The target is a bacterial peptidoglycan binding-like domain-containing protein: MSNNSEIKCLQTFLKSQGVDIYPEGFVTGYFGSLTRSAVIRFQEKYRVEILAPLGLFSGTGVVGPATRIKINFFLSDG

The starting binder is a nanobody, numbered sequentially along its chain: QVKLQQSGGGLVQPGGSLRLSCAASESISRNNIMGWYRQAPGNQRELVATISSGGSAYYADSVKGRFTISRDNAKNTVYLQMNNLEPGDTAVYYCNLEVPRRGFKLDEYWGQGTQVTVSS

Folding the sequences together gives this model.
Amino acid sequence: MSNNSEIKCLQTFLKSQGVDIYPEGFVTGYFGSLTRSAVIRFQEKYRVEILAPLGLFSGTGVVGPATRIKINFFLSDG
Amino acid sequence: QVKLQQSGGGLVQPGGSLRLSCAASESISRNNIMGWYRQAPGNQRELVATISSGGSAYYADSVKGRFTISRDNAKNTVYLQMNNLEPGDTAVYYCNLEVPRRGFKLDEYWGQGTQVTVSS
Repeated sequence: MSNNSEIKCLQTFLKSQGVDIYPEGFVTGYFGSLTRSAVIRFQEKYRVEILAPLGLFSGTGVVGPATRIKINFFLSDG
Repeated sequence: QVKLQQSGGGLVQPGGSLRLSCAASESISRNNIMGWYRQAPGNQRELVATISSGGSAYYADSVKGRFTISRDNAKNTVYLQMNNLEPGDTAVYYCNLEVPRRGFKLDEYWGQGTQVTVSS
């Protein structure tokens, strides 16, 4: 994920998930260490859906296909 | 097209209180963030407070303990209670709505602005 507008959407989404996920809440458009940590927390909260199918226990901090699917599920308006 | 209608604001003495309101023209069932930004003359627009549709709030350090953001999702309205106002709080306050969308898109909406002046 390298597009500034997509990163802003990601950061806004992570912010909407609460302080437990993204305590800093910055929407900068740049994927830095704080955003990566928030992605890890998100992936670990949804470990069963994102990480377990990949055979992983710990969050990767990389917004790959499984993470995108879960995020897009939340962004669906029904 | 979502429109944000602001109300409140005005002139107040230091130490006083004001409450700002901002109503969205439509119900937004999707995950979203509403909030308030402010801009004083000669400055860049800065974040004051935001609140997610789930109720999580964020505050700028300069307003923590003095301002409280809340929202009524049934009325599509966000409120900013501003207590113990200081001259440094003088600014135009803008309501904001951000709606992240499928495909990693972001819809952003802004209110018209409301002047808040804190002067003795």

None of these binders has been made or tested, and all structures and outcomes are computed predictions.

What happens if the binder changes arginine 30 to lysine, tyrosine 58 to glutamine and phenylalanine 104 to threonine? Arg30 grazes the target's Leu75 and Asp77, Tyr58 lies against Lys15, Val19 and the Tyr22–Gly25 loop, and Phe104 nestles among Met1, Glu6, Leu10, Arg68, Ile71 and Asn72. Predicted binding is greatly reduced, with no reliable placement on the target. Losing two well-engaged aromatic rings may be responsible, but the effects cannot be separated.

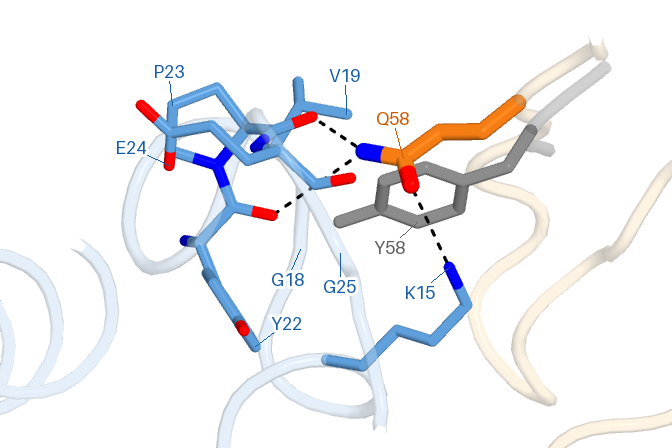
Tyrosine 58 to glutamine near the target's Lys15, Val19 and Tyr22–Gly25, with the old side chain gray, the new one orange and target residues blue. These views use one predicted model apiece and draw its polar contacts as dashes; only those that persist from model to model count as bonds in the text.

How about arginine 101 to proline, in the binder's CDR3 loop? The arginine only brushes the target's Cys9 and Leu75. This variant scores far below the starting design, and its position on the target is uncertain. Such faint contacts hardly explain that; a second proline after Pro100 may distort the loop.

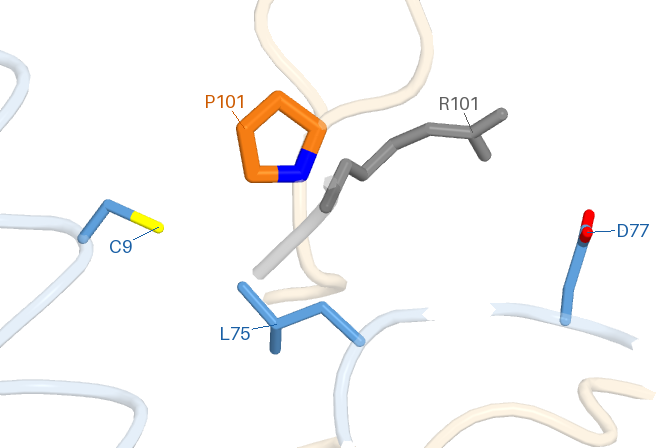
Arginine 101 to proline, laid onto the earlier pose, near the target's Cys9, Leu75 and Asp77.

And phenylalanine 104 to isoleucine, at the binder position surrounded by the target's Leu10, Ile71 and their neighbors? Predicted affinity falls steeply, and no dependable complex emerges. Isoleucine is also hydrophobic, so this site probably needs the ring's size or flat shape.

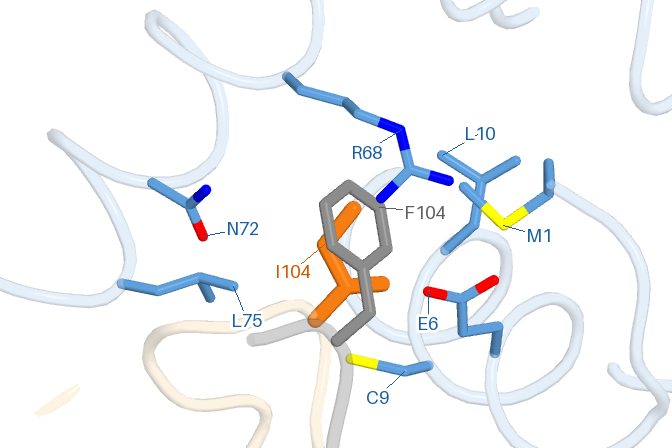
Phenylalanine 104 to isoleucine among the target's Met1, Glu6, Leu10, Arg68 and Asn72.

What does leucine 106 to threonine do, where the binder's CDR3 rests against the target's Lys8, Cys9 and Thr12? The modelled interaction gets much weaker, again without a trustworthy pose. A shorter, more polar side chain likely covers this helix surface poorly.

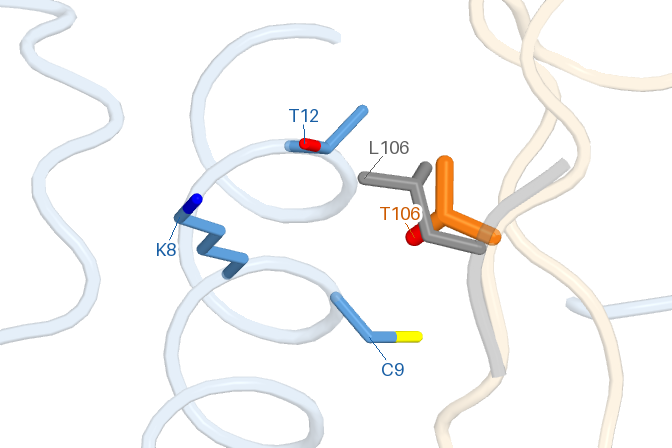
Leucine 106 to threonine beside the target's Lys8, Cys9 and Thr12.

What follows from asparagine 31 to phenylalanine, serine 56 to asparagine and tyrosine 58 to asparagine? The binder's Asn31 hydrogen-bonds to the target's Ser16, Ser56 skims Gly18 and Val19, and Tyr58 covers the Tyr22–Gly25 loop. Predicted binding is improved, and this variant becomes the incumbent, the design to beat. Phe31 meets the target's Phe13, Ser16 and Phe74. Asn56 and Asn58 both hydrogen-bond to Lys15, the former through its backbone, and to the backbones of Tyr22 and Glu24 respectively. Aromatic packing and polar pairing may both help, though no single change can take the credit.

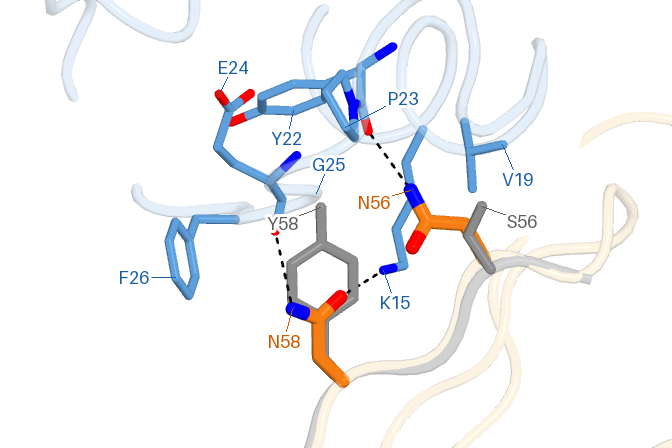
Tyrosine 58 to asparagine and serine 56 to asparagine, with the old binder laid onto the new pose, near the target's Lys15, Val19 and Tyr22–Phe26.

How does the incumbent respond to glutamate 98 to asparagine, arginine 101 to alanine and glycine 103 to serine? Its Glu98 lightly touches the target's Thr12 and Val27, Arg101 brushes Cys9 and Leu75, and Gly103 makes a backbone hydrogen bond to Asn72. The trio is predicted to diminish binding sharply. Ser103 keeps that bond, but the binder's Arg102 and Phe104 no longer press against Asn72. Replacing a flexible glycine may shift the loop, although either other change could contribute.

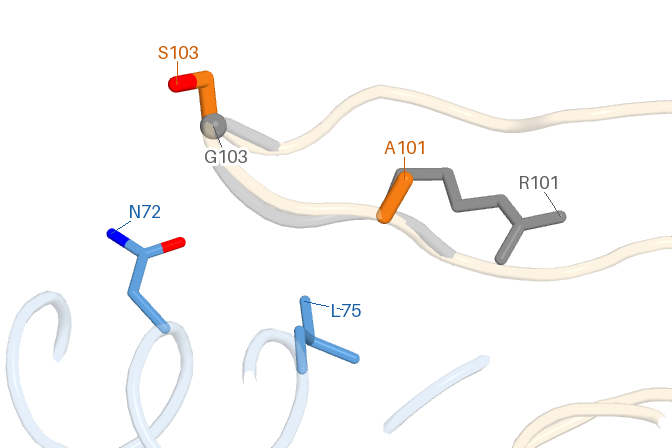
Glycine 103 to serine and arginine 101 to alanine near the target's Asn72 and Leu75.

What about arginine 30 to tyrosine, in the binder's CDR1? The arginine now grazes the target's Phe74 and Gly78. The variant scores far below the incumbent. Tyr30 finds no lasting contact, and neighboring Phe31 loses the target's Phe13 and Phe74, which suggests that the damage is indirect.

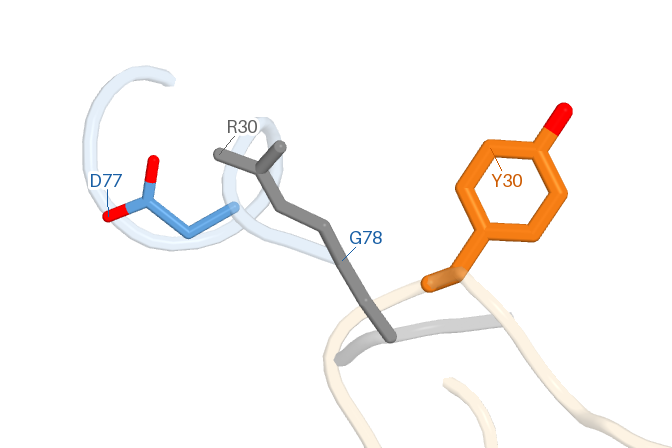
Arginine 30 to tyrosine, with the old binder laid onto the new pose, near the target's Asp77 and Gly78.

Does glutamate 98 to leucine matter, given this binder residue's faint contact with the target's Thr12 and Val27? Predicted affinity rises, and the change is carried forward. Leu98 settles against Val27, a nonpolar neighbor that probably suits it better than it suits a charged carboxylate.

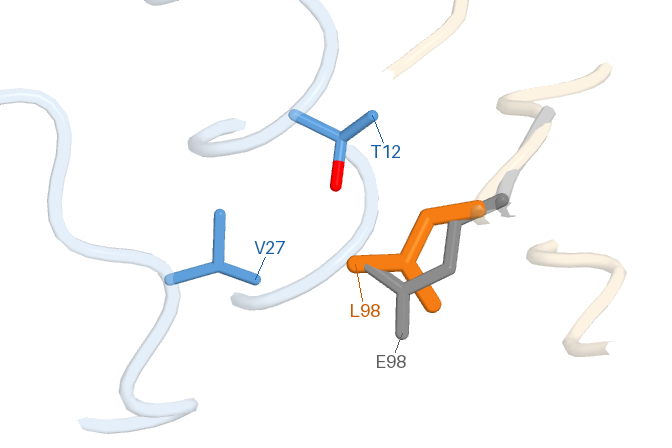
Glutamate 98 to leucine beside the target's Thr12 and Val27.

What if that position, now resting on the target's Val27, goes from leucine 98 to histidine? The modelled interaction gets weaker, so leucine stays. His98 only skims Thr12 and Val27, as glutamate did, consistent with a preference for nonpolar packing.

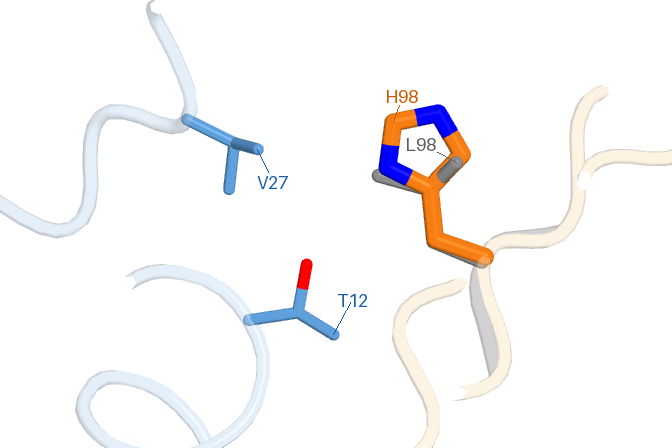
Leucine 98 to histidine beside the target's Thr12 and Val27.

How does isoleucine 33 to valine fare, where the binder's CDR1 leans on the target's Thr12 and Lys15? It scores above the incumbent and takes its place. Val33 keeps those contacts, while the binder's Asn32 gains a backbone hydrogen bond to the target's Ser16. The smaller side chain may let the loop sit closer.

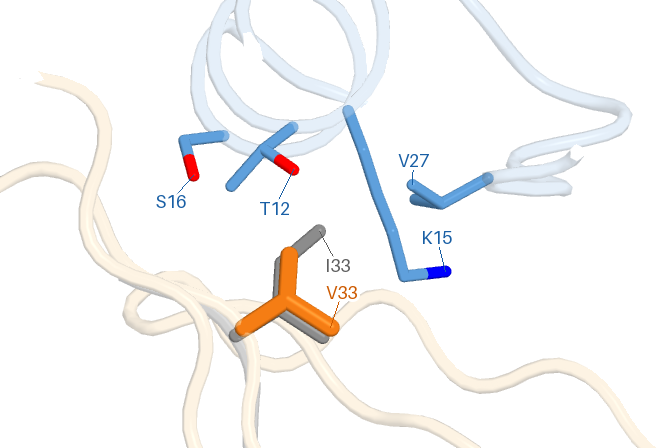
Isoleucine 33 to valine near the target's Thr12, Lys15 and Ser16.

What comes of leucine 106 to tyrosine, with the binder's leucine lying against the target's Lys8 and Cys9? Predicted binding is greatly reduced. Tyr106 touches Ser5 and Lys8 but leaves Cys9. The binder also loses the salt bridge from its Glu108 to Lys8, and Leu47's contact with the target's Phe26. The bulky ring plausibly displaces these partners.

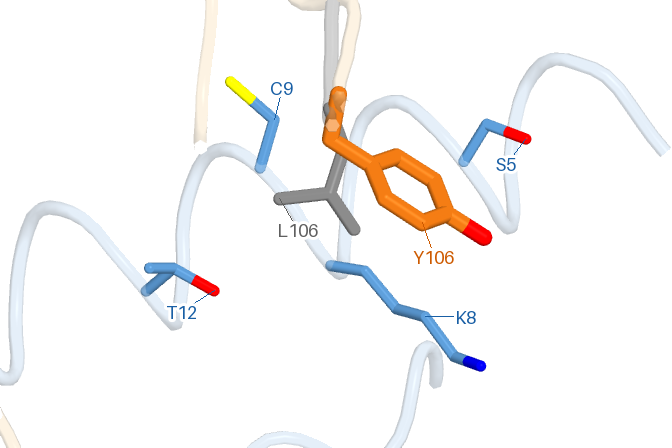
Leucine 106 to tyrosine near the target's Ser5, Lys8 and Cys9.

What about asparagine 32 to serine, serine 52 to threonine and lysine 105 to arginine? The binder's Asn32 bonds through its backbone to the target's Ser16, Ser52 contacts Lys15, and Lys105 grazes Cys9. Predicted binding is essentially unchanged, and the incumbent stays. Ser32 loses steady contact, Thr52 touches both Lys15 and Ser16, and Arg105 remains peripheral. Small gains and losses may cancel.

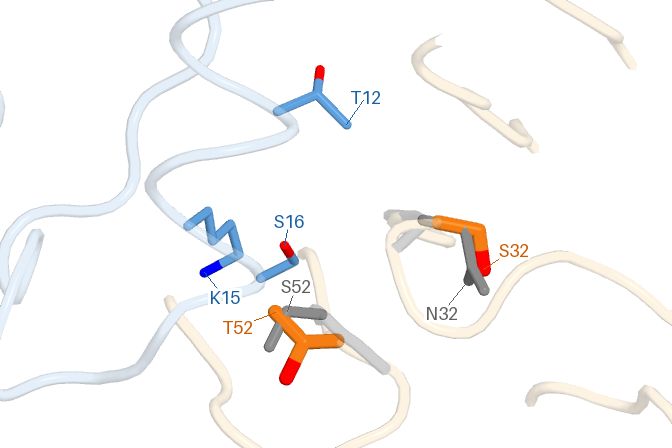
Serine 52 to threonine and asparagine 32 to serine near the target's Thr12, Lys15 and Ser16.

And serine 53 to alanine, valine 99 to isoleucine and lysine 105 to arginine? The binder's Ser53 and Lys105 brush the target's Ser16 and Cys9 respectively, while Val99 has no stable partner. The variant scores level with the incumbent and is set aside. Ala53 and Ile99 make no lasting contact and Arg105 still just grazes Cys9, so these conservative changes probably have little to act on.

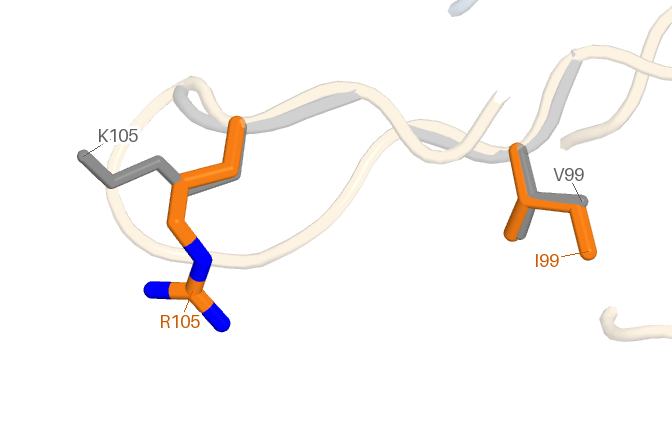
Lysine 105 to arginine and valine 99 to isoleucine, with no target residue close enough to draw.

What results from asparagine 58 to phenylalanine, tyrosine 59 to arginine and leucine 106 to isoleucine? The binder's Asn58 hydrogen-bonds to the target's Lys15 and Glu24 backbone, Tyr59 skims Phe26, and Leu106 covers Lys8 and Cys9. Predicted affinity holds steady, and none of the changes is kept. Phe58 trades the hydrogen bonds for contact with Phe26, Arg59 has no steady partner, and Ile106 adds Ser5 and Thr12. Isoleucine, leucine's match in size and greasiness, seems acceptable in this combination.

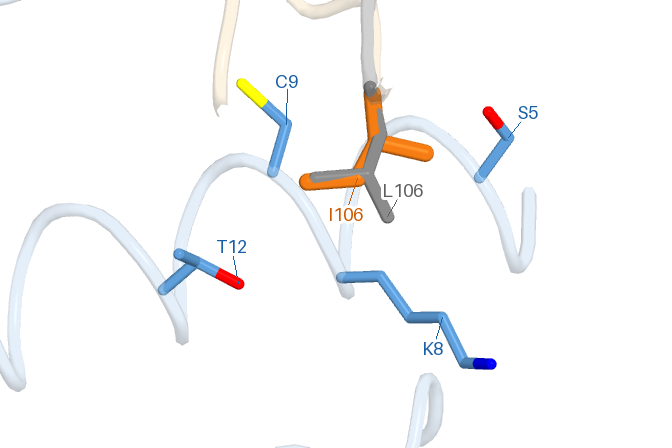
Leucine 106 to isoleucine beside the target's Ser5, Lys8, Cys9 and Thr12.

What does asparagine 58 to glutamine do alone, where the binder engages the target's Lys15, Glu24 and Gly25? The modelled interaction is about as strong as before, and asparagine stays. Gln58 shifts to Phe26, while the binder's Asn56 picks up packing against Lys15 and a bond to the Tyr22 backbone, perhaps compensating. Position 58 therefore looks adaptable.

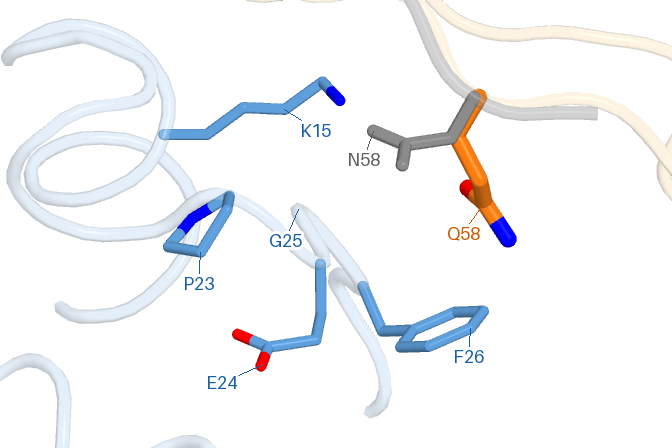
Asparagine 58 to glutamine near the target's Lys15 and Pro23–Phe26.

How about leucine 106 to phenylalanine, at the binder's contact with the target's Lys8 and Cys9? This is predicted to diminish binding, though less severely than tyrosine. Phe106 keeps both contacts, but the binder's Glu108 again loses Lys8 and its Leu47 loses Phe26. Even without a hydroxyl, a ring appears too bulky.

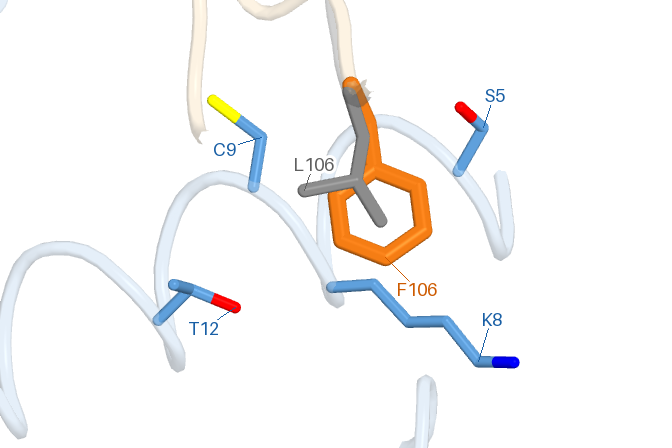
Leucine 106 to phenylalanine near the target's Ser5, Lys8, Cys9 and Thr12.

What happens with valine 33 to asparagine, where the binder touches the target's Thr12 and Lys15? Predicted binding is about the same, so valine remains. Asn33 leaves Thr12 but hydrogen-bonds to Lys15, as does the binder's Thr50, while its Asn58 loses Glu24 and Gly25. Compact size may matter more here than polarity.

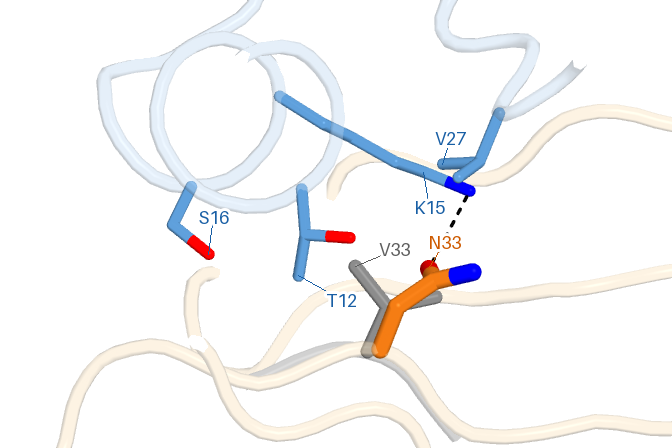
Valine 33 to asparagine near the target's Thr12, Lys15 and Ser16.

And serine 53 to glycine, in the binder's CDR2, where the serine brushes the target's Ser16? The variant scores alongside the incumbent and is not adopted. Gly53 has no steady contact, suggesting that the serine contributes little.

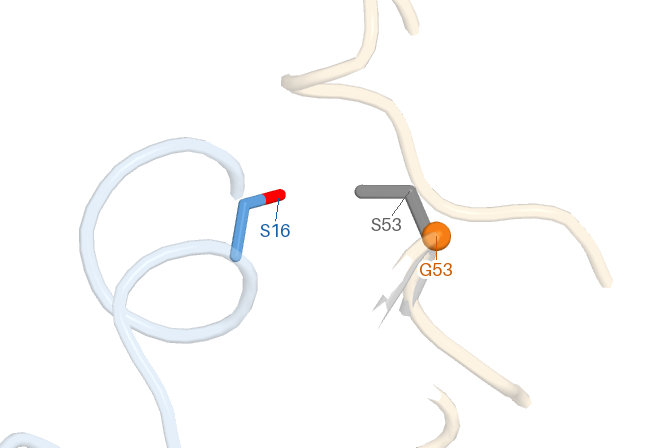
Serine 53 to glycine near the target's Ser16.

The best design overall carries Phe31, Val33, Asn56, Asn58 and Leu98. It scores far above the start, with a confidently predicted interface: QVKLQQSGGGLVQPGGSLRLSCAASESISRFNVMGWYRQAPGNQRELVATISSGGNANYADSVKGRFTISRDNAKNTVYLQMNNLEPGDTAVYYCNLLVPRRGFKLDEYWGQGTQVTVSS

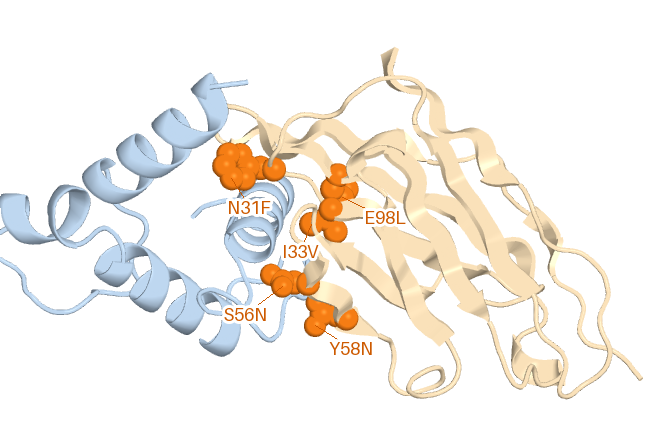
The final complex, with the target pale blue, the binder pale orange and side chains that differ from the start as orange spheres.

For this target, the predictions favor a CDR3 that holds Phe104 among the target's Leu10, Val63, Arg68 and Ile71, with Pro100, Arg102 and Gly103 lying along the helices beside it. They favor a medium-sized aliphatic residue at binder position 106 against Lys8 and Cys9, Glu108 paired with Lys8, and leucine at 98 against Val27.

In the binder's CDR1, the best-scoring arrangement has Phe31 facing the target's Phe13 and Phe74, and a compact residue at 33 by Lys15. In its CDR2, asparagines at 56 and 58 engage Lys15 and the adjoining loop, although 58 accepts alternatives, and 53 and 105 elsewhere in the binder tolerate mild changes.

The predictions argue against isoleucine at binder position 104, threonine or aromatic rings at 106, and glutamate or histidine at 98. They also disfavor proline at 101 and tyrosine at 30, where residues that scarcely meet the target may support neighbors that do.